A single tryptophan, the only one in the chain, sits on a helix of the target, a TrmB N-terminal domain-containing transcription regulator from Archaeoglobaceae. Its broad ring belongs to a largely hydrophobic surface bordered by charged side chains, and the binder is a 63-residue miniprotein that lays two helices across it.

Target sequence: MNCETILECFYGINDSDAQIYRLLIKRNLKIEEISQILGRGENSVYKSLQKLLIAGLVVREKKVLPGGGYYYTYRSVSPGKLAEEMRRIMKEWCEKVAFTINEFEEKFGGD

Starting binder: MSSLSSSERARILRRFFRRFARLARKLERRIRAAGSAAEARRALEEFEREGEEALDEFIREYL

Predicted structure:
């Protein structure tokens, strides 16, 4: 997860992005396949995948072509692992906020 | 094996993300309005509890 706050992790994930996440549960697909299945343009799919990658909801794997070159396939983090990751991020963020509150309390207490 | 429709699963995910965003905004408002560290700490504890409830519900609905 590359998000610095809980709001950043979930901000901007919309219905179309969630649709791609759902599609990639237990499937490894390349952009062209996702585009064809969902009837969405490849640029739109790419933008959704970038959001999902940054949020840690999707991972990618590089596939090397026989004549050189490569492409990526994408797969969703399982819902169970997603929930574990989100719980960990929430706890870490709450710890940072709690530290800030404690620093504030020390200031008010005339430290 | 037939699973929930794509539309139903998308709705579950959407509801989860929206709930968490609402909880985070509520926490932000309460901390901003807090007149003491104790008030801010209570707001944080509530957010953590509500966030855990949201995650538990998501797990039950999706898995």
């Amino acid at each position: 997860m590359n998000c610095e706050t809980i709001l950043e992790c979930f901000y901007g994930i919309n219905d179309s992005d969630a649709q791609i996440y759902r599609l990639l549960i237990k499937r490894n697909l390349k952009i062209e396949e996702i585009s064809q299945i969902l009837g969405r343009g490849e640029n739109s799919v790419y933008k959704s995948l970038q959001k999902l990658l940054i949020a840690g909801l999707v991972v990618r794997e590089k596939k090397v072509l026989p004549g050189g070159g490569y492409y990526y396939t994408y797969r969703s983090v399982s819902p169970g692992k997603l929930a574990e990751e989100m719980r960990r991020i929430m706890k870490e963020w709450c710890e940072k906020v709690a530290f800030t509150i404690n620093e504030f309390e020390e200031k008010f207490g005339g430290d | 094996m037939s699973s929930l429709s794509s539309s139903e699963r998308a709705r579950i995910l959407r509801r989860f993300f929206r709930r968490f965003a609402r909880l985070a905004r509520k926490l932000e408002r309460r901390i901003r309005a807090a007149g003491s560290a104790a008030e801010a700490r209570r707001a944080l504890e509530e957010f953590e509890r509500e966030g855990e409830e949201a995650l538990d519900e998501f797990i039950r609905e999706y898995l």

Nothing here is measured in a lab: every structure is computed, and every effect is a prediction. At the start, the binder's first helix runs from the target's Ala18 and Tyr21, past Phe10, to the tryptophan, Trp93. Its second helix follows the target from Glu105 back to Pro79. All edits are to the binder, and each mutant is built on the running best and compared with it.

## Positions 10 and 59

Ala10→Asp and Ile59→Leu together raise predicted affinity. On the binder's first helix, Ala10 only grazes the target's Ala18, whereas Asp10 lies against the target's Arg22 and forms a salt bridge with it. On the second helix, Leu59 rests on the target's Ala83 just as isoleucine does.

Nearby, the binder's Arg14 gives up its salt bridge to the target's Asp15 and ends up close to Arg22, a like charge. An acid between these arginines is a plausible source of the gain, though the edits are not tested apart. This mutant becomes the running best.

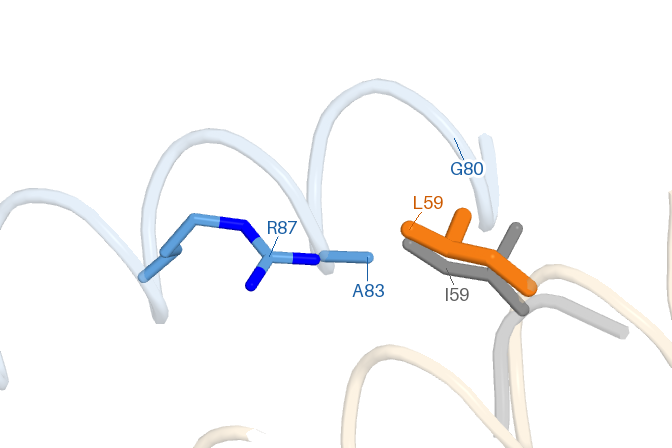
Ile59→Leu beside the target's Gly80, Ala83 and Arg87, with the old side chain gray, the new one orange and target residues blue. Throughout, dashed lines are the polar contacts of just the one model drawn; the description keeps to bonds found in a majority of the models.

## Positions 10 and 27

Asp10→Gln with Leu27→Phe is predicted to weaken binding, and the mutant has no reliable placement on the target. Glutamine lacks the charge that pairs Asp10 with the target's Arg22. Phenylalanine adds a rigid ring where the first helix's Leu27 meets the target's Trp93, possibly crowding it. Either could be responsible, and neither is kept.

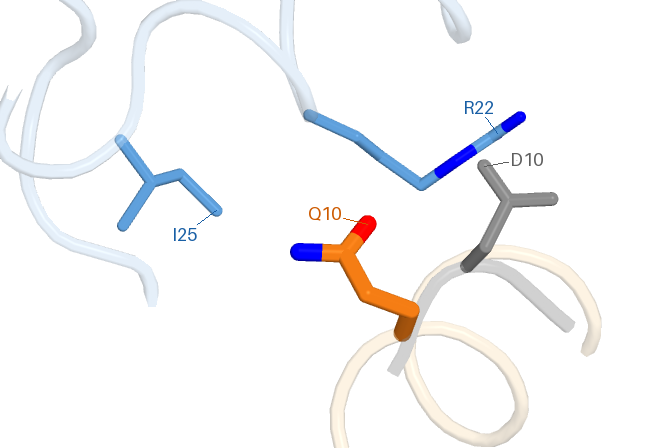
Asp10→Gln near the target's Arg22 and Ile25.

## Positions 10 and 44

Asp10→Glu and Leu44→Met bring a large predicted loss. Glutamate keeps the charge but reaches farther, which may not suit the pairing with the target's Arg22. Leu44, on the second helix, nestles among the target's Cys94, Val97 and Ala98, where a more flexible methionine may fit less snugly. With no dependable modelled complex, both ideas remain guesses. The running best stands.

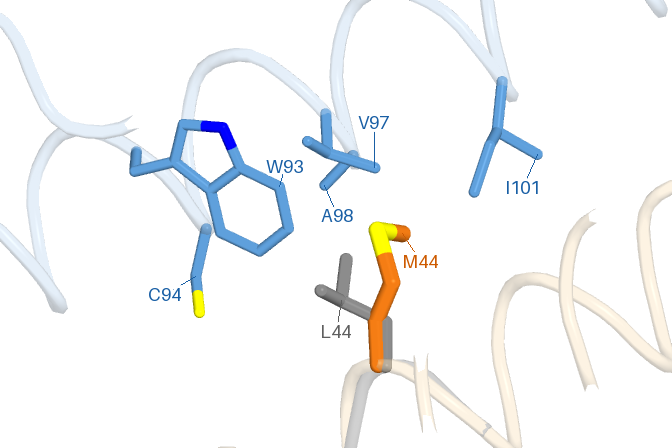
Leu44→Met, overlaid on the earlier pose, with the target's Trp93, Cys94, Val97, Ala98 and Ile101.

## Positions 56 and 63

With Asp56→Asn and Leu63→Phe, predicted affinity falls and the binder's position becomes uncertain. Asp56, on the second helix, forms a salt bridge with the target's Arg87 that a neutral amide cannot reproduce. Leu63, the binder's last residue, only brushes the target's Gly80. The lost charge is the more obvious suspect, but this mutant cannot separate the edits, and it is set aside.

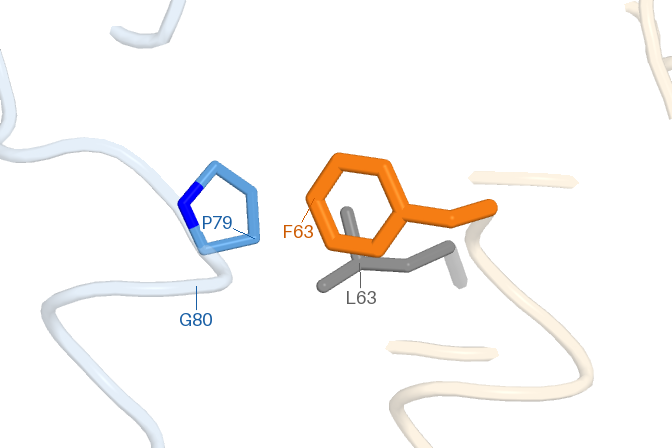
Leu63→Phe next to the target's Pro79 and Gly80.

## Positions 9, 13 and 17

Arg9→Lys, Leu13→Ala and Phe17→Lys are predicted to weaken binding sharply, leaving no credible pose. All lie on the first helix. Arg9 has no lasting contact, but Leu13 leans on the target's Tyr21 and Arg22, and Phe17 sits among the target's Ile13, Ala18, Tyr21 and Leu57. Shortening the leucine while putting a charge into that greasy pocket probably undoes this end of the interface. The edits are dropped.

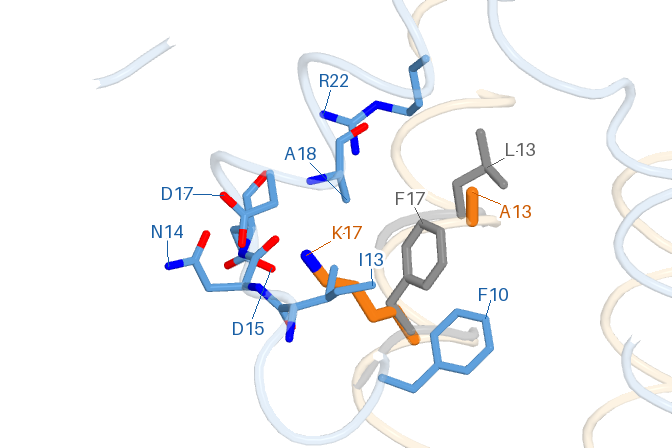
Phe17→Lys and Leu13→Ala, overlaid on the earlier pose, near target residues including Phe10, Ile13, Ala18 and Arg22.

## Positions 13, 20 and 62

Predicted affinity falls steeply with Leu13→Gly, Phe20→Glu and Tyr62→Glu. Glycine removes the side chain that meets the target's Tyr21 and Arg22, and it also tends to loosen helices. The binder's Phe20 lies against the target's Phe10, Met86 and Met90, a poor environment for a carboxylate, while the binder's Tyr62 covers the target's Pro79. No convincing complex emerges to show which change matters most, so the running best is unchanged.

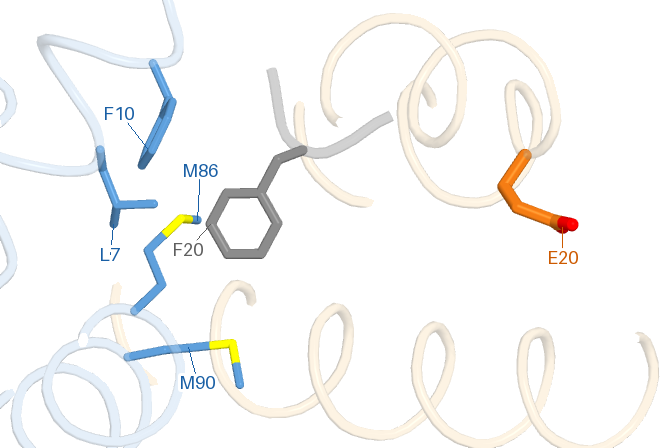
Phe20→Glu, overlaid on the earlier pose, among the target's Leu7, Phe10, Met86 and Met90.

## Positions 24, 27 and 33

Ala24→Ser, Leu27→Ala and Ala33→Ser yield a predicted gain. Along the first helix, Ala24 just skims the target's Leu7 and Tyr11, while Ser24 sits firmly against Leu7. Ala27 gives up the leucine's steady contact with the target's Trp93, and the binder's Leu44 now reaches that ring. Position 33 stays clear of the target.

A smaller residue at 27 may let the helices settle differently around the tryptophan, although no edit can be credited alone. All three are carried forward.

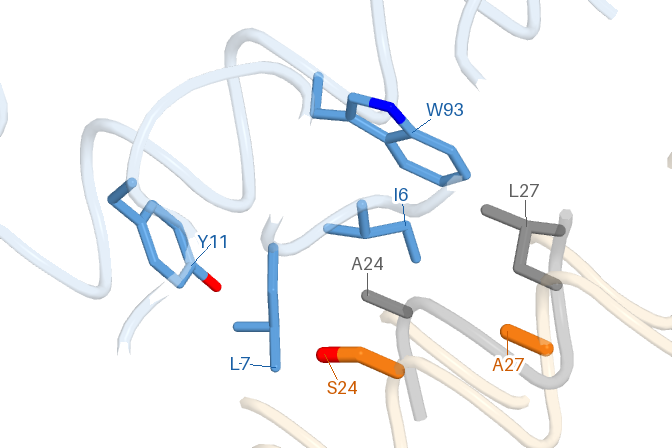
Ala24→Ser and Leu27→Ala with the target's Ile6, Leu7, Tyr11 and Trp93.

## Positions 31 and 63

Ile31→His with Leu63→Phe is predicted to strengthen binding. Late in the first helix, Ile31 hardly reaches the target's Trp93 and Val97, but the histidine ring lies against both. At the binder's tail, Phe63 covers the target's Pro79 and Gly80, where leucine only brushes the glycine. Flat rings generally sit well on tryptophan and proline.

The binder's Phe16, Phe17 and Ser24 also pick up the target's Leu82, Phe10 and Tyr11, respectively. This mutant is the new running best. Since Phe63 is accommodated here, Asn56 looks the likelier cause of the earlier predicted loss, though the backgrounds differ.

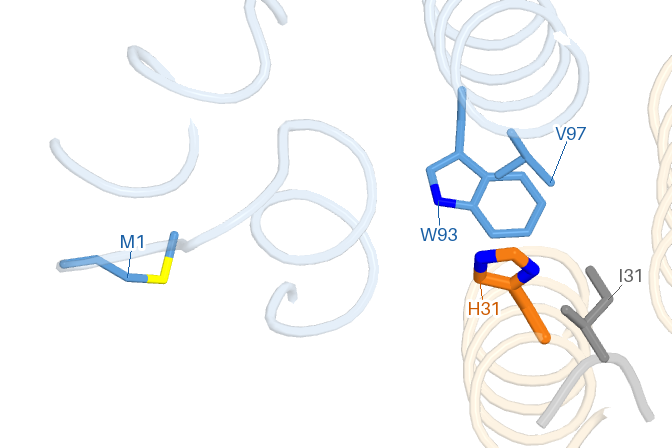
Ile31→His alongside the target's Met1, Trp93 and Val97.

## Positions 51 and 55

Gly51→Asn and Leu55→Ile lower predicted affinity greatly. On the second helix, Asn51 presses on the target's Met90, which glycine scarcely touches. Ile55 stays on the target's Arg87 but trades Ala83 for Met86.

The second helix gains other contacts, while on the first, the binder's Phe17, Arg25 and Ala27 come away from the target's Phe10, Tyr11 and Trp93, respectively. Added bulk or altered branching may tilt the binder, so new contacts need not mean a better fit. Neither edit is retained.

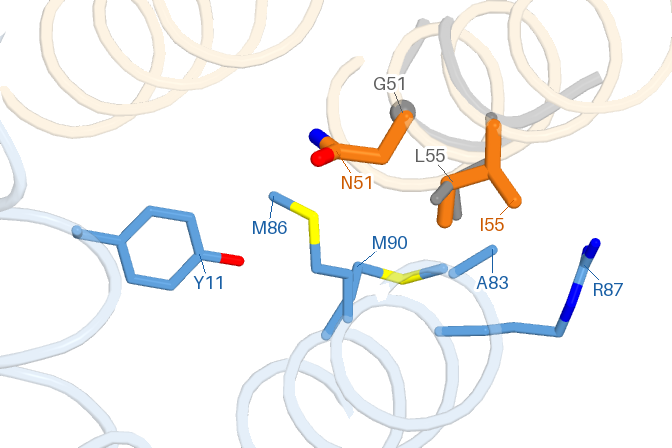
Leu55→Ile and Gly51→Asn with the target's Tyr11, Ala83, Met86, Arg87 and Met90.

## Position 28

Glu28→Phe causes a large predicted loss. This first-helix glutamate hydrogen bonds to the target's Thr5 and Tyr11 while lying against Tyr11 and Trp93. Aromatic neighbours might seem to invite another ring, but phenylalanine cannot make those bonds and needs more room. The mutant finds no trustworthy pose, which suggests that this spot needs a polar partner. Glu28 stays.

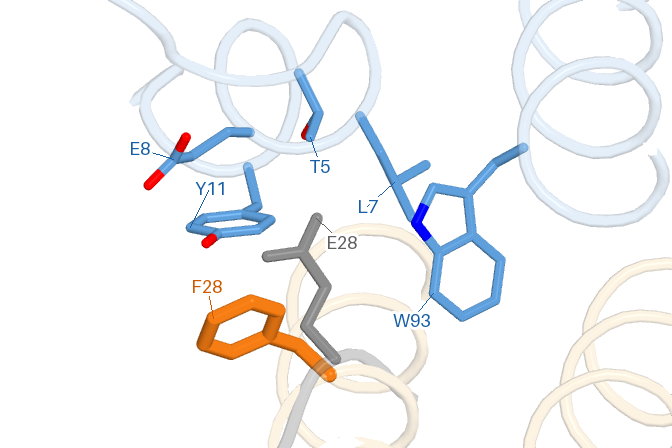
Glu28→Phe, overlaid on the earlier pose, with the target's Thr5, Leu7, Glu8, Tyr11 and Trp93.

## Position 55

Under Leu55→His, predicted affinity falls a long way, and the binder is no longer placed with confidence. Leucine fits against the target's Ala83 and Arg87, whose long stem offers a nonpolar surface. A rigid, polar ring probably matches this space poorly. Taken with the isoleucine mutant, the result hints that shape matters as well as hydrophobicity. Leu55 remains.

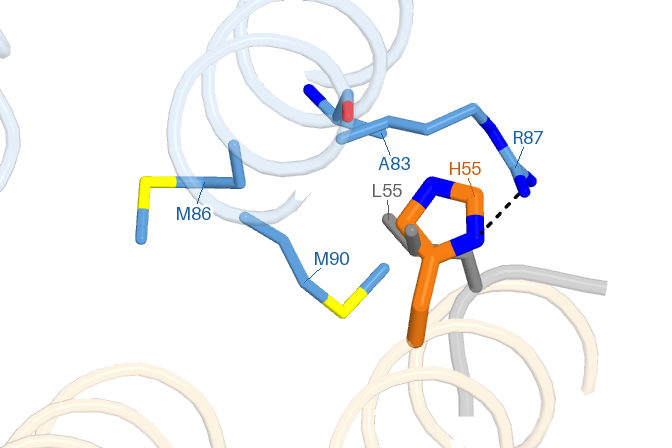
Leu55→His facing the target's Ala83, Met86, Arg87 and Met90.

## Positions 52, 55 and 59

Glu52→Met, Leu55→Thr and Leu59→Met amount to a severe predicted loss, with no well-defined complex. The binder's Glu52 lies on the target's Met90 and pairs with its Arg87 and Lys91, and methionine cannot supply that charge. Threonine is shorter and more polar than Leu55, while Met59 alters the side chain over the target's Ala83. The causes cannot be untangled, and the mutant is discarded.

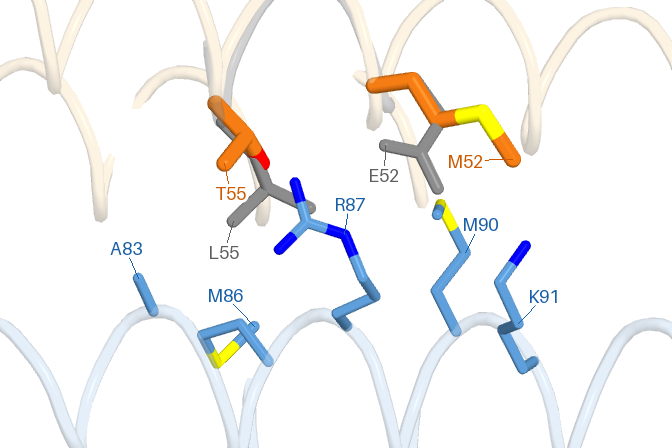
Leu55→Thr and Glu52→Met, overlaid on the earlier pose, with the target's Ala83, Met86, Arg87, Met90 and Lys91.

## Positions 17 and 58

Phe17→Ala plus Phe58→Leu is predicted to weaken binding greatly. The binder's Phe17 by now fills a pocket formed by the target's Phe10, Ile13, Ala18, Tyr21, Leu57 and Leu82. From the second helix, Phe58 covers the target's Pro79, Leu82 and Ala83. Shrinking both rings presumably leaves this patch underfilled, though the modelled pose is too doubtful to confirm it. Both phenylalanines stay.

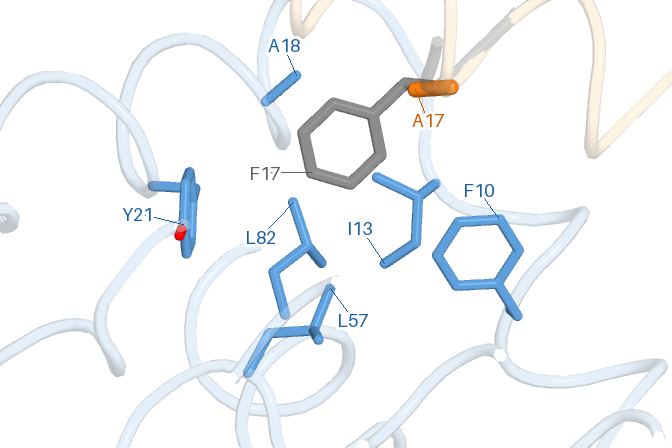
Phe17→Ala, overlaid on the earlier pose, among the target's Phe10, Ile13, Ala18, Tyr21, Leu57 and Leu82.

## Positions 20 and 47

For Phe20→Leu and Phe47→Asp, the predicted loss is large and the docking unreliable. These rings reach the target's Met90 from different binder helices, with Phe47 also touching the target's Leu7, Trp93 and Cys94. Aspartate puts a charge on that hydrophobic surface and seems the harsher change, but leucine at 20 is not tested alone. The running best holds.

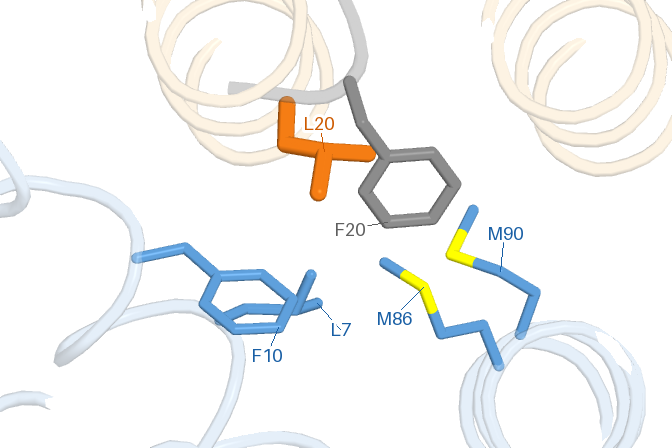
Phe20→Leu with the target's Leu7, Phe10, Met86 and Met90.

## Positions 14, 47 and 52

Predicted affinity drops sharply with Arg14→Asp, Phe47→Met and Glu52→Trp. Aspartate could in principle relieve the repulsion between the binder's Arg14 and the target's Arg22. However, Met47 removes the ring beside the target's Trp93, and Trp52 puts neutral bulk where an acid pairs with the target's Arg87 and Lys91. No settled pose results, and any benefit at 14 is hidden. None of the edits is adopted.

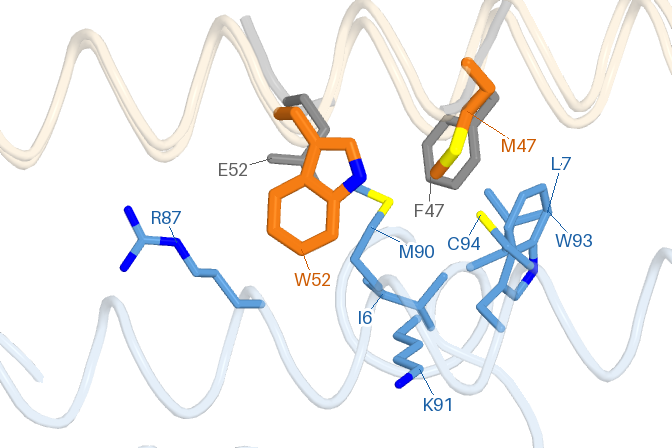
Phe47→Met and Glu52→Trp near target residues including Leu7, Arg87, Met90, Lys91 and Trp93.

## Position 1

Met1→Gly produces a predicted gain. Neither residue makes a lasting contact with the target from the binder's N-terminal loop, so the contacts do not explain the result. The mutant takes over as the running best.

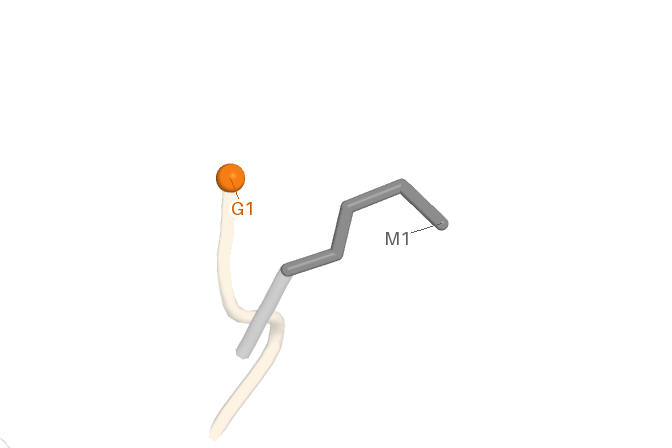
Met1→Gly, with no target residue close enough to be drawn.

## Positions 28 and 48

Glu28→Ala with Glu48→Ala is predicted to weaken binding substantially, leaving the complex poorly defined. In the running best, Glu28 hydrogen bonds to the target's Thr5 and Trp93, and Glu48, on the second helix, forms a salt bridge with the target's Lys91. Alanine can do neither job. That small and large nonpolar residues at 28 both accompany predicted losses fits a need for hydrogen bonding, though Ala48 may contribute here. Both glutamates are kept.

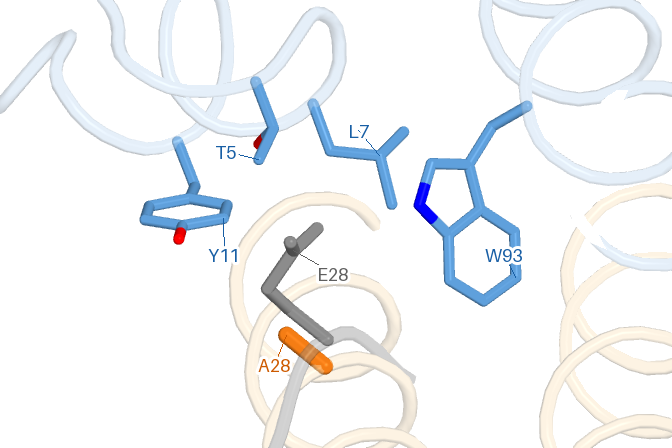
Glu28→Ala, overlaid on the earlier pose, with the target's Thr5, Leu7, Tyr11 and Trp93.

## Positions 25, 31 and 51

Arg25→Met, His31→Lys and Gly51→Val make predicted affinity fall heavily. The binder's Arg25 lies along the target's Tyr11, and His31 offers the target's Trp93 and Val97 a flat face that lysine lacks. Valine, like asparagine before it, adds bulk where Gly51 passes the target's Met90. Without a believable pose, the loss cannot be assigned to one edit, and the running best stays.

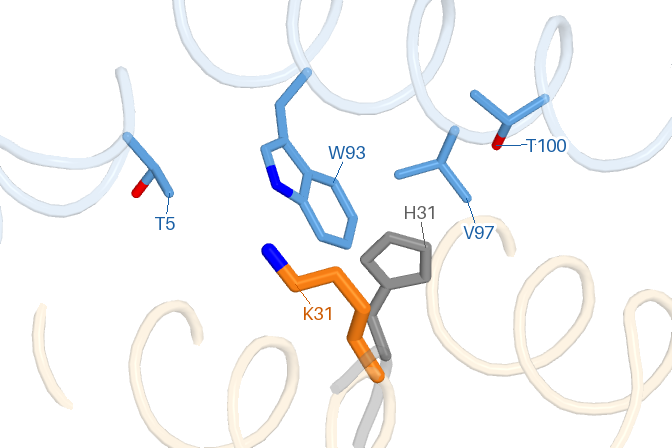
His31→Lys, overlaid on the earlier pose, with the target's Thr5, Trp93, Val97 and Thr100.

## The resulting design

The overall best carries Met1→Gly, Ala10→Asp, Ala24→Ser, Leu27→Ala, Ile31→His, Ala33→Ser, Ile59→Leu and Leu63→Phe. Its predicted affinity is far above that of the starting binder, and its interface is modelled with confidence.

Final binder: GSSLSSSERDRILRRFFRRFARLSRKAERRHRSAGSAAEARRALEEFEREGEEALDEFLREYF

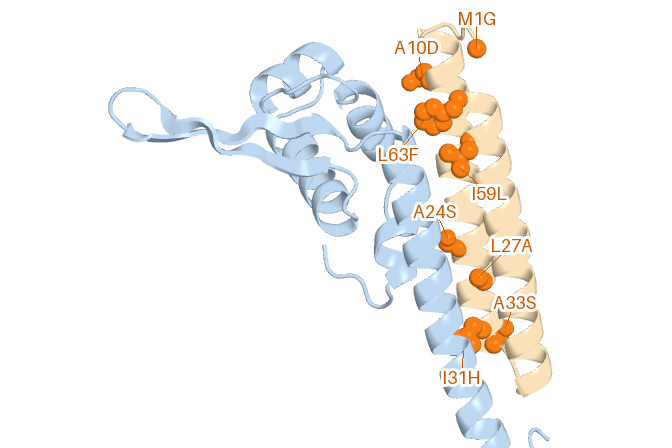
The whole final complex, with the target pale blue, the binder pale orange and side chains that differ from the start as orange spheres.

## What the target wants

The predictions favor a hydrophobic core of binder phenylalanines at 17, 20, 47 and 58, covering the target's Phe10, Leu57, Met86, Met90, Trp93 and Pro79, supported by leucines at 13, 44 and 55. Near the target's Trp93, they favor small residues at binder positions 24 and 27, histidine at 31 and a hydrogen-bonding glutamate at 28. A ring at 63 suits the target's Pro79 and Gly80.

Around this core, the favored binder residues are acids: Asp10 for the target's Arg22, and Glu48, Glu52 and Asp56 for its Arg87 and Lys91. The binder's Arg41 pairs with the target's Glu105 but is never varied.

The predictions argue against charging or shrinking the core rings, neutralizing those acids, enlarging Gly51 or reshaping Leu55. The evidence is most direct for Glu28 and Leu55, each changed alone, while the other interface preferences are inferred from combined edits.